# Changing an antibody against an AIDA repeat protein

The target is the AIDA repeat-containing protein of Escherichia coli: INTDIVSGLQQIMANGTAEGSIINGGSQVVNEGGLAENSVLNDGGTLDVREKGSATGIQQSSQGALVATTRATRVTGTRADGVAFSIEQGAANNILLANGGVLTVESDTSSDKTQVNMGGREIVKTKATATGRTLTGGEQIVEGVANETTINDGGI

The starting antibody Fv, with its heavy chain (HC) and light chain (LC) each numbered sequentially: VH: EVQLVESGGGLVQPGGSLRLSCAASGYTFTDYYINWVRQAPGKGLEWVGWINTDSGRTTYAADFKRRFTFSLDTSKSTAYLQMNSLRAEDTAVYYCAKATFGGPFFGSNMDVWGQGTLVTVSS VL: DIQLTQSPSSLSASVGDRVTITCSASQDIYEYLNWYQQKPGKAPKVLIYFADFLQSGVPSRFSGSGSGTDFTLTISSLQPEDFATYYCQQSLVSPATFGQGTKVEIK

Co-folded model of the target and the binder:
Amino acid sequence: INTDIVSGLQQIMANGTAEGSIINGGSQVVNEGGLAENSVLNDGGTLDVREKGSATGIQQSSQGALVATTRATRVTGTRADGVAFSIEQGAANNILLANGGVLTVESDTSSDKTQVNMGGREIVKTKATATGRTLTGGEQIVEGVANETTINDGGI
Amino acid sequence: EVQLVESGGGLVQPGGSLRLSCAASGYTFTDYYINWVRQAPGKGLEWVGWINTDSGRTTYAADFKRRFTFSLDTSKSTAYLQMNSLRAEDTAVYYCAKATFGGPFFGSNMDVWGQGTLVTVSS
Amino acid sequence: DIQLTQSPSSLSASVGDRVTITCSASQDIYEYLNWYQQKPGKAPKVLIYFADFLQSGVPSRFSGSGSGTDFTLTISSLQPEDFATYYCQQSLVSPATFGQGTKVEIK
Repeated sequence: INTDIVSGLQQIMANGTAEGSIINGGSQVVNEGGLAENSVLNDGGTLDVREKGSATGIQQSSQGALVATTRATRVTGTRADGVAFSIEQGAANNILLANGGVLTVESDTSSDKTQVNMGGREIVKTKATATGRTLTGGEQIVEGVANETTINDGGI
Repeated sequence: EVQLVESGGGLVQPGGSLRLSCAASGYTFTDYYINWVRQAPGKGLEWVGWINTDSGRTTYAADFKRRFTFSLDTSKSTAYLQMNSLRAEDTAVYYCAKATFGGPFFGSNMDVWGQGTLVTVSS
Repeated sequence: DIQLTQSPSSLSASVGDRVTITCSASQDIYEYLNWYQQKPGKAPKVLIYFADFLQSGVPSRFSGSGSGTDFTLTISSLQPEDFATYYCQQSLVSPATFGQGTKVEIK
């Protein structure tokens, strides 16, 4: 049941489930209708949750690359600093983006308190709203609305 | 300025050996993988493999596993490619290239390349 | 291994033309595709990564699009310095693989 992904790819398809994957430099991709439970996203690894995919119980290291969209069914977990994060019902909260991580905030959806570090990127589509972001060496691309952004050392 | 400089190319006879160097500067060497890519004259790009500059862990494309070895001298910010049992088809320009992020794939690319060093395998 | 096939293999174009190059992957690679430019005697230079993100310092006339198996590099108005060979490269799985290249020549 537990999978150690060092340099390869695990694809979780519709109705597929993976439990307790350890992502150490490889990648886990959760497609529509797929479910990843309790994945450990370590530095150098990537967890990509596609539209209508689900990943719950994620343990994210500070340099683990999370790739996600507000149209994912559910993305939940805990950052290395203990902060809980979520994407549910088109609302993203406290997402950490680093080292190739990307959050796409789709039209008519929102994000709140996204932390965008070096190598991270938040993309805010037209008619989407991002509020309370912190940029620390990271990047944002805004086609919609961005409010209450805090820019720290190296943010753009 | 981030730079990679290859050296050590030259003319070598079939069956011979050669060691290439890739000297890096302008960034923290151990933060990013080094890729090796070659290009035969008039041909396209072929990935040879990469090395994790922090751990020393290596991955080779299947065709190179037995004859090519990567290594590091982190005190000199330098990666090496040891080539043994060289054949005419190994004639190519050899590049080293820095990965963009801390891992070799998934949003990563080769953002800084050296100028390349020519290896010619000929009688 | 993931095979990438570029089309066309070569083309001739005039300064100011819109140029489109395609790359087809043998399996779904999502958005994990990069584009490189290589001029004769020089190392490749990354233009586009993650299918459609422009590398810093690359002119805005270059753009990328696509996902899944079909990808496109577009040069909106060809300039004299754009005559080069262009390669796609997948970044999903080891081994990294490149397309065979598309040579853009002066008409």

Every structure and binding outcome here comes from prediction rather than measurement.

## The HC CDR3 loop and its LC neighbors

What happens when HC P104, a CDR3 residue with no steady target contact, undergoes the change P104M?

The change is computed to be neutral, and the starting design remains the parent, the design on which the next variant is built. Methionine only grazes target G44, T46 and N99, probably too lightly to matter.

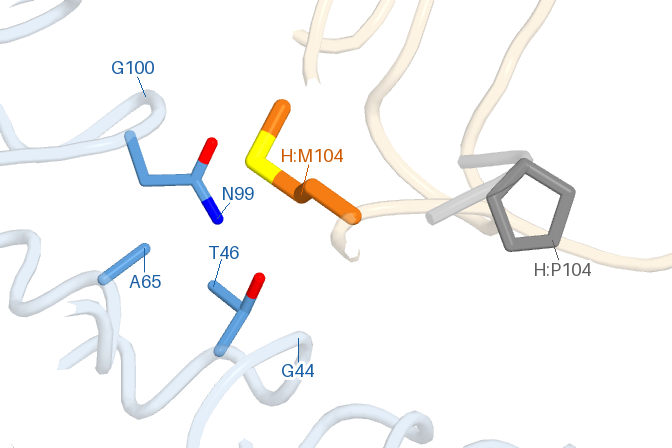
HC P104M near target G44, T46 and N99, with the old binder laid onto the new pose, the old side chain gray, the new one orange and target residues blue. Throughout, dashed lines are the polar contacts of just the one model drawn; the text follows the consensus of the predictions, so the two can differ.

LC Y30, in CDR1, hydrogen-bonds to target Q11 and N31 and rests against V29, N31 and R50, while LC F50, in CDR2, has no consistent partner. How does LC Y30T/F50S fare?

It is computed to be strongly unfavorable, and no reliable pose emerges. Threonine is probably too short to cover the surface under the tyrosine ring, although losing LC F50 may also contribute.

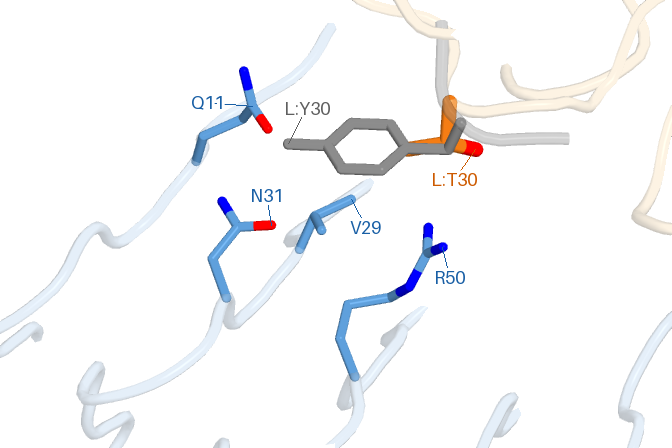
LC Y30T with target Q11, V29, N31 and R50.

Of HC P104, F105 and F106, only the last keeps any contact, brushing target T46. What comes of HC P104M/F105N/F106L?

This variant is computed to be favorable and becomes the parent. HC M104 skims target G44, HC L106 still brushes T46, and HC N105 finds no steady partner, while LC F53 loses its contact with target I141. These contacts do not explain the gain. Since methionine alone was neutral, the other changes or the combination presumably matter.

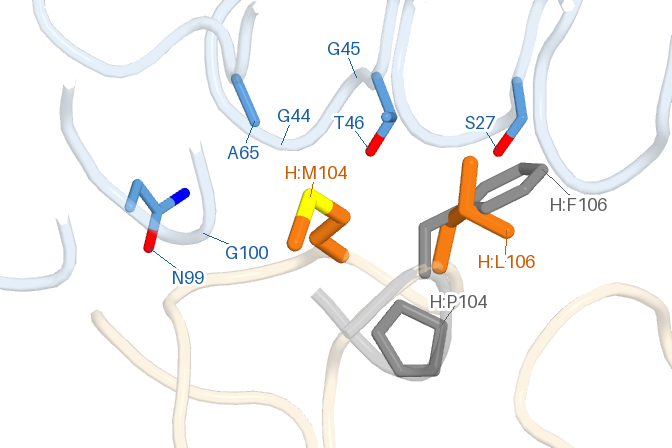
HC P104M/F106L near target G44, T46 and N99.

HC G103 lightly touches target G25 and G44, framework residue LC Y49 grazes target E139, and LC V93 in CDR3 lies against target L9. What is the effect of HC G103P with LC Y49N/V93I?

The set is computed to be neutral and is not kept. Proline meets target D43, isoleucine preserves the L9 contact, and asparagine holds nothing steadily. Either each change is tolerated in this parent or their effects cancel.

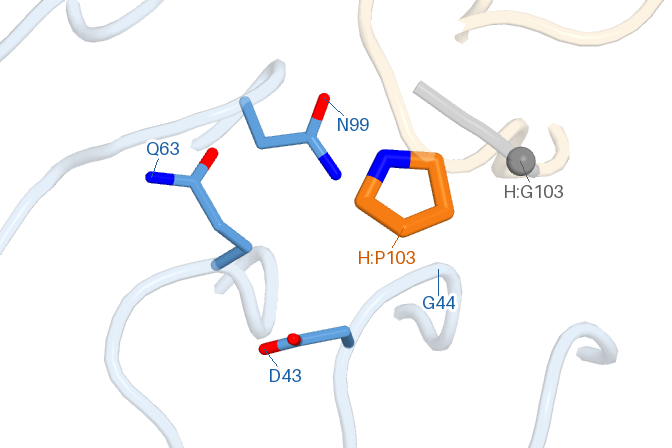
HC G103P beside target D43, G44, Q63 and N99.

HC R57, in CDR2, leans on target V6, and HC F101, in CDR3, covers target N99, G100 and G119. How does HC R57S/F101I compare with the parent?

The pair is computed to be unfavorable. Serine gives up target V6 and isoleucine reaches only N99 and G100, though the HC L106 backbone gains a hydrogen bond to target T46. Lost packing is a plausible cause, but it cannot be assigned to either position alone.

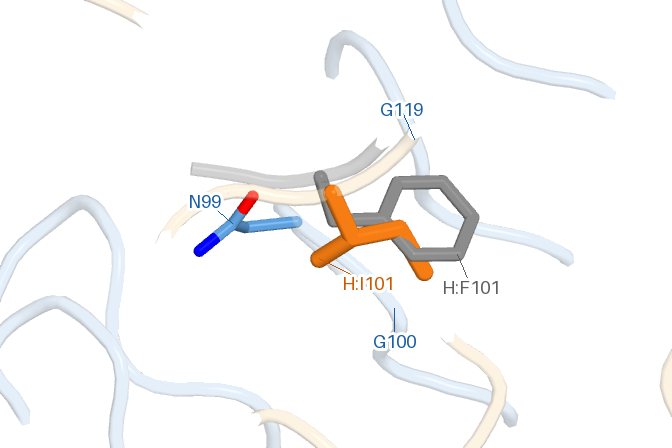
HC F101I with target N99, G100 and G119.

## The LC side and HC position 106

LC Y32, in CDR1, hydrogen-bonds to target D48. What does LC Y32R do beside this acidic residue?

Arginine here is computed to be strongly unfavorable, even though it forms a salt bridge with target D48. The contact alone does not account for this. Perhaps the rigid ring fills the site better, and the ion pair cannot repay the cost of immobilizing arginine and stripping away its water.

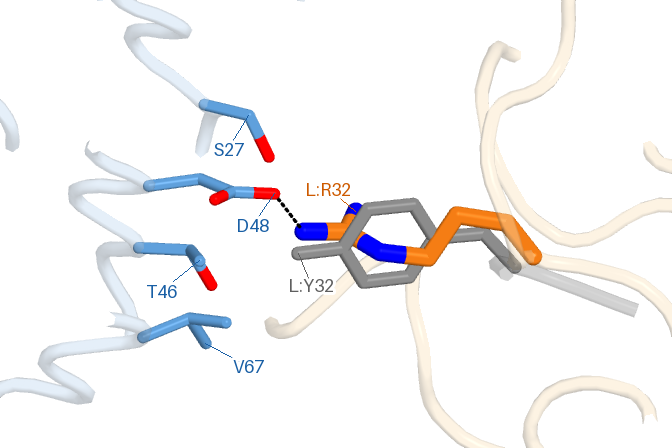
LC Y32R among target S27, T46, D48 and V67.

LC Y30 still engages target Q11, V29, N31 and R50, and LC Y49 just reaches target E139. Where does LC Y30L/Y49D lead?

The result is computed to be unfavorable. The pose shifts, and leucine only skims target V29 and R50. Aspartate forms a salt bridge with target R121, HC N105 hydrogen-bonds to the target N99 backbone, and LC F53 regains I141. These additions apparently fail to replace what LC Y30 supplies, although the shift makes the cause uncertain.

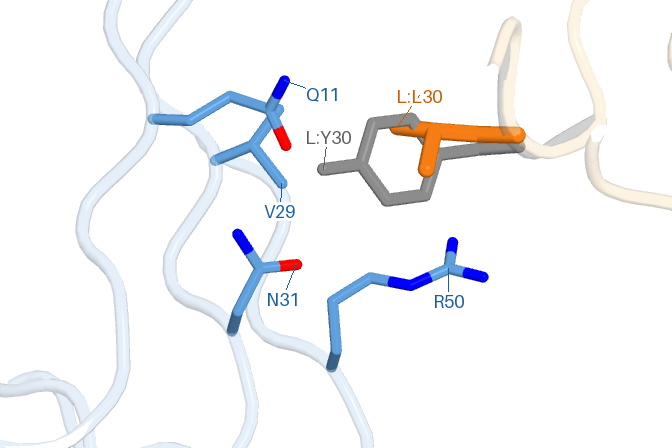
LC Y30L beside target Q11, V29, N31 and R50.

HC L106 has a glancing contact with target T46, and LC L92, in CDR3, sits against target L9. What follows from HC L106G with LC L92D?

Together they are computed to be strongly unfavorable, leaving no dependable pose. Aspartate would put a charge against the nonpolar target L9, and glycine may loosen the HC loop. Either could be responsible.

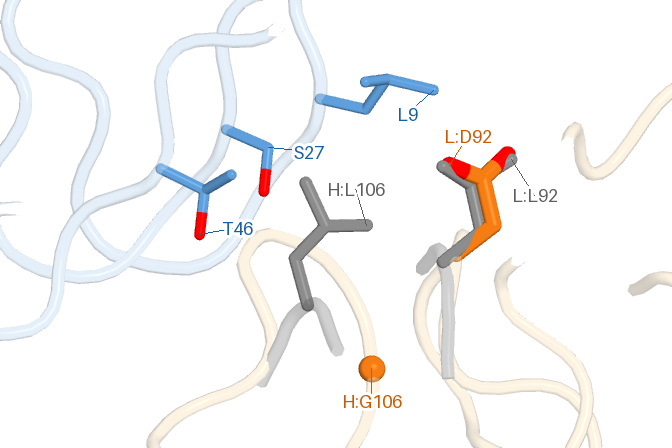
HC L106G and LC L92D laid onto the parent's pose, with target L9, S27 and T46.

HC L106 again starts out brushing target T46, while LC D52, in CDR2, has no regular contact. What about HC L106N with LC D52Y?

Computed to be favorable, both changes pass into the new parent. Asparagine settles against target T46, tyrosine lies on I123, and LC F53 recovers target I141. An aromatic ring plausibly suits the isoleucine patch, and a small amide the polar surroundings of T46, but neither change is tested alone.

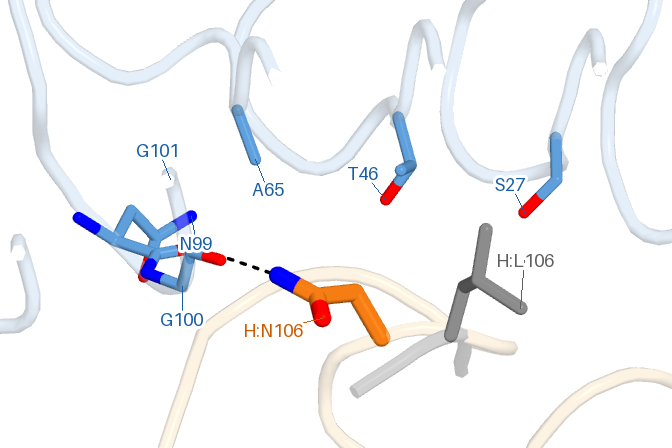
HC L106N near target S27, T46, A65 and N99.

In this parent, LC Y49 hydrogen-bonds to target R121. How does the interface respond to LC Y49K?

This single change is computed to be strongly unfavorable. Lysine brings a positive charge close to target R121, and LC F53 loses its packing against target V102. Repulsion in place of a hydrogen bond is the likely reason.

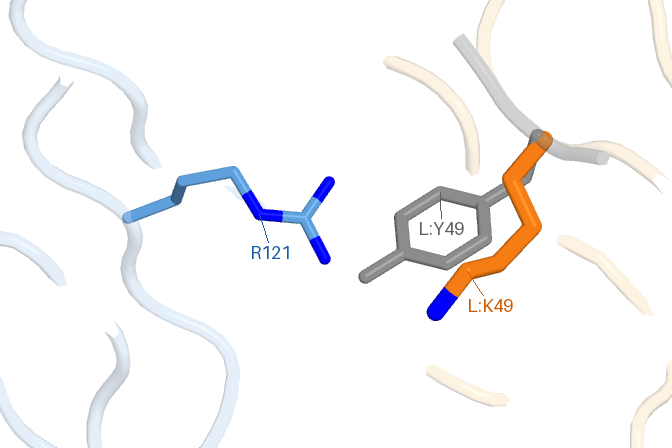
LC Y49K next to target R121.

## Around target S7, L9 and R50

HC F101 now rests on target N99 and G100, and LC S94, in CDR3, grazes target S7. What results from HC F101L with LC S94N?

The variant is computed to be unfavorable. Leucine contacts target N99 and G119, and asparagine hydrogen-bonds to the S7 backbone. However, HC M104 loses both its packing against target S7 and its backbone hydrogen bond with G25, so the new contacts may come at the expense of the HC loop's fit.

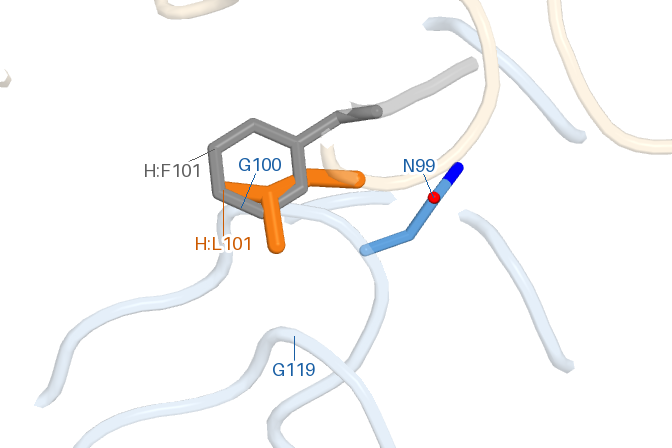
HC F101L with target N99, G100 and G119.

LC E31, in CDR1, forms a salt bridge with target R50, LC Y49 hydrogen-bonds to target R121, and LC L92 contacts target L9. How does LC E31W/Y49T/L92R turn out?

It is computed to be strongly unfavorable, and the antibody cannot be placed with confidence. Tryptophan cannot form the salt bridge, threonine probably falls short of target R121, and arginine brings charge to L9. Their separate costs are unknown.

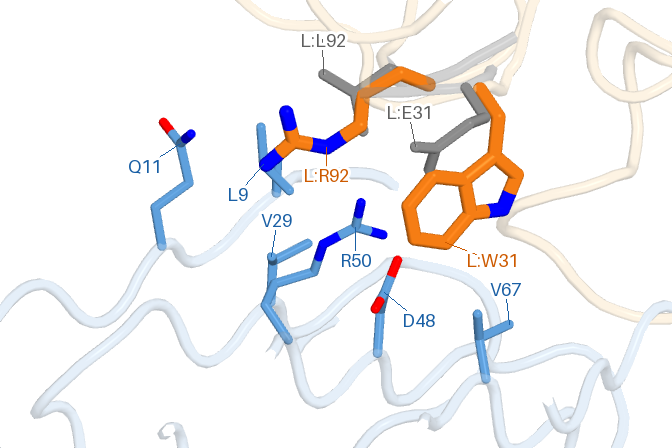
LC E31W/L92R laid onto the parent's pose, near target L9, V29 and R50.

LC F50 lightly touches target V67 and V102, as LC S94 does target S7. What does LC F50M/S94H bring?

These changes are computed to be unfavorable. Histidine presses against target S7, methionine has no lasting contact, and the pose moves. HC M104 loses target S7 and G25, and LC Y49 loses its bond to target R121. Both variants that enlarge LC S94 thus disturb HC M104, which suggests crowding without proving it.

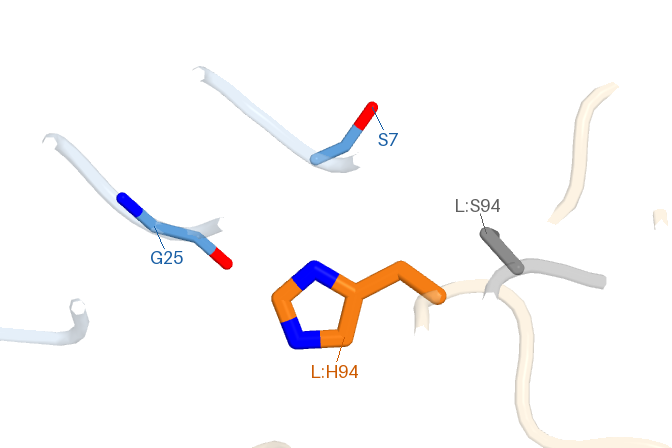
LC S94H beside target S7 and G25.

## The middle of HC CDR3 and LC position 30

HC G102 hydrogen-bonds through its backbone to target N99. What happens when HC G102F adds a large side chain?

The change is computed to be favorable and is carried forward. The backbone bond survives, and the ring lies against target D43. HC M104 releases target S7 and G25, while HC N105 now nestles against G25 and hydrogen-bonds to the backbones of target G25 and G26. The gain may reflect both the added packing and the reseated loop.

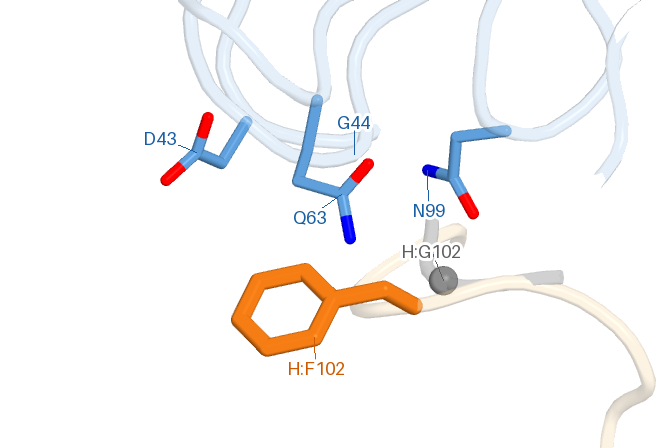
HC G102F among target D43, G44, Q63 and N99.

HC M104 now only skims target G25, G44, T46, A65 and N99, while HC N105 holds target G25 and G26. What if HC M104P/N105F restores the starting residues?

The reversal is computed to be unfavorable. Proline contacts target G25 and phenylalanine T46, but the hydrogen bonds of HC N105 vanish, and HC N106 loses its packing against target G26. This glycine-rich target loop seems to prefer a small polar partner, although proline may share the blame.

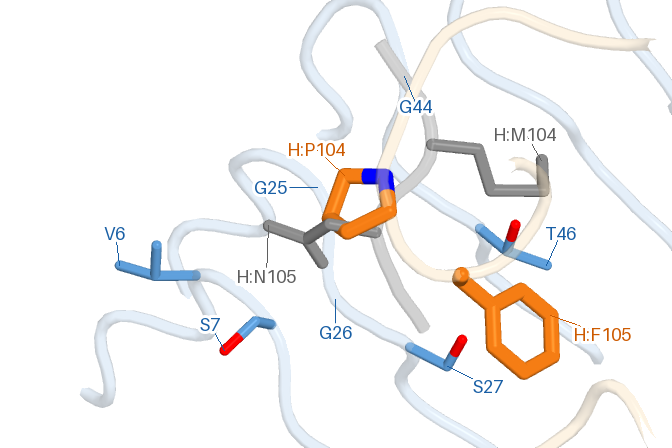
HC M104P/N105F near target S7, G25, G26 and T46.

HC F101 covers target N99 and G100, HC N105 bonds to target G25 and G26, and LC V93 meets target L9. How does HC F101V/N105D with LC V93I compare?

The combination is computed to be neutral, so the parent stays. Valine retains target N99, isoleucine retains L9, and aspartate keeps the packing and backbone bond at G25. HC positions 105 and 106 both lose target G26, while HC M104 gains packing against G44. The central contacts survive, which may be enough.

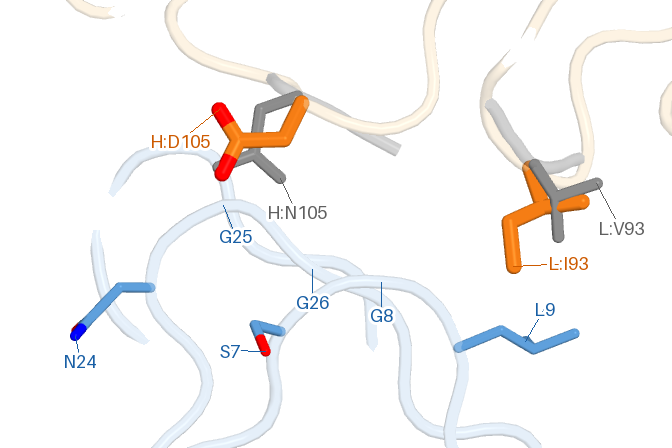
HC N105D and LC V93I with target L9, G25 and G26.

LC Y30 hydrogen-bonds to target Q11 and N31 and lies over V29, N31 and R50. What is the effect of removing its hydroxyl with LC Y30F?

This change is computed to be neutral and is not adopted. Phenylalanine sits against target Q11, V29 and R50 without the hydrogen bonds, and HC N105 loses its backbone bond to target G25. Alongside the threonine and leucine variants, this suggests that the ring matters more than the hydroxyl.

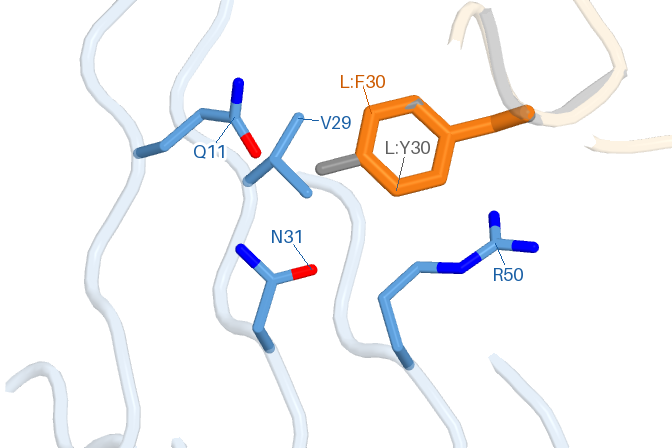
LC Y30F with target Q11, V29, N31 and R50.

## The whole interface

The best design carries HC G102F/P104M/F105N/F106N and LC D52Y, and is computed to be far more favorable than the start: VH: EVQLVESGGGLVQPGGSLRLSCAASGYTFTDYYINWVRQAPGKGLEWVGWINTDSGRTTYAADFKRRFTFSLDTSKSTAYLQMNSLRAEDTAVYYCAKATFFGMNNGSNMDVWGQGTLVTVSS VL: DIQLTQSPSSLSASVGDRVTITCSASQDIYEYLNWYQQKPGKAPKVLIYFAYFLQSGVPSRFSGSGSGTDFTLTISSLQPEDFATYYCQQSLVSPATFGQGTKVEIK

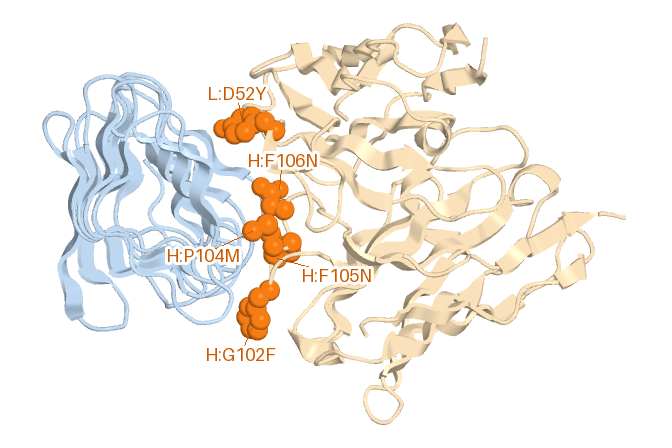
The final complex, with the target pale blue, the binder pale orange and side chains that differ from the start as orange spheres.

In HC CDR3, the predictions favor phenylalanine at 102, with its ring on target D43 and its backbone bonded to N99. They also favor small polar residues at HC 105 and 106, where both asparagines pair with the target G25 backbone and HC N106 also bonds to target S27. HC 101 supplies nonpolar packing at target N99, with valine tolerated in one combination.

On the LC, they favor an aromatic ring at 30 over target V29 and R50, and tyrosines at 32 and 49 facing target D48 and R121. The best design also pairs LC E31 with target R50, spreads the rings of LC F50, Y52 and F53 across target V102, I123 and I141, and sets nonpolar LC L92 and V93 against target L9.

The predictions argue most directly against positive charge at LC 32 or 49. With less certainty, because other changes accompany them, they disfavor charge at LC 92, loss of the ring at LC 30 and larger residues at LC 94.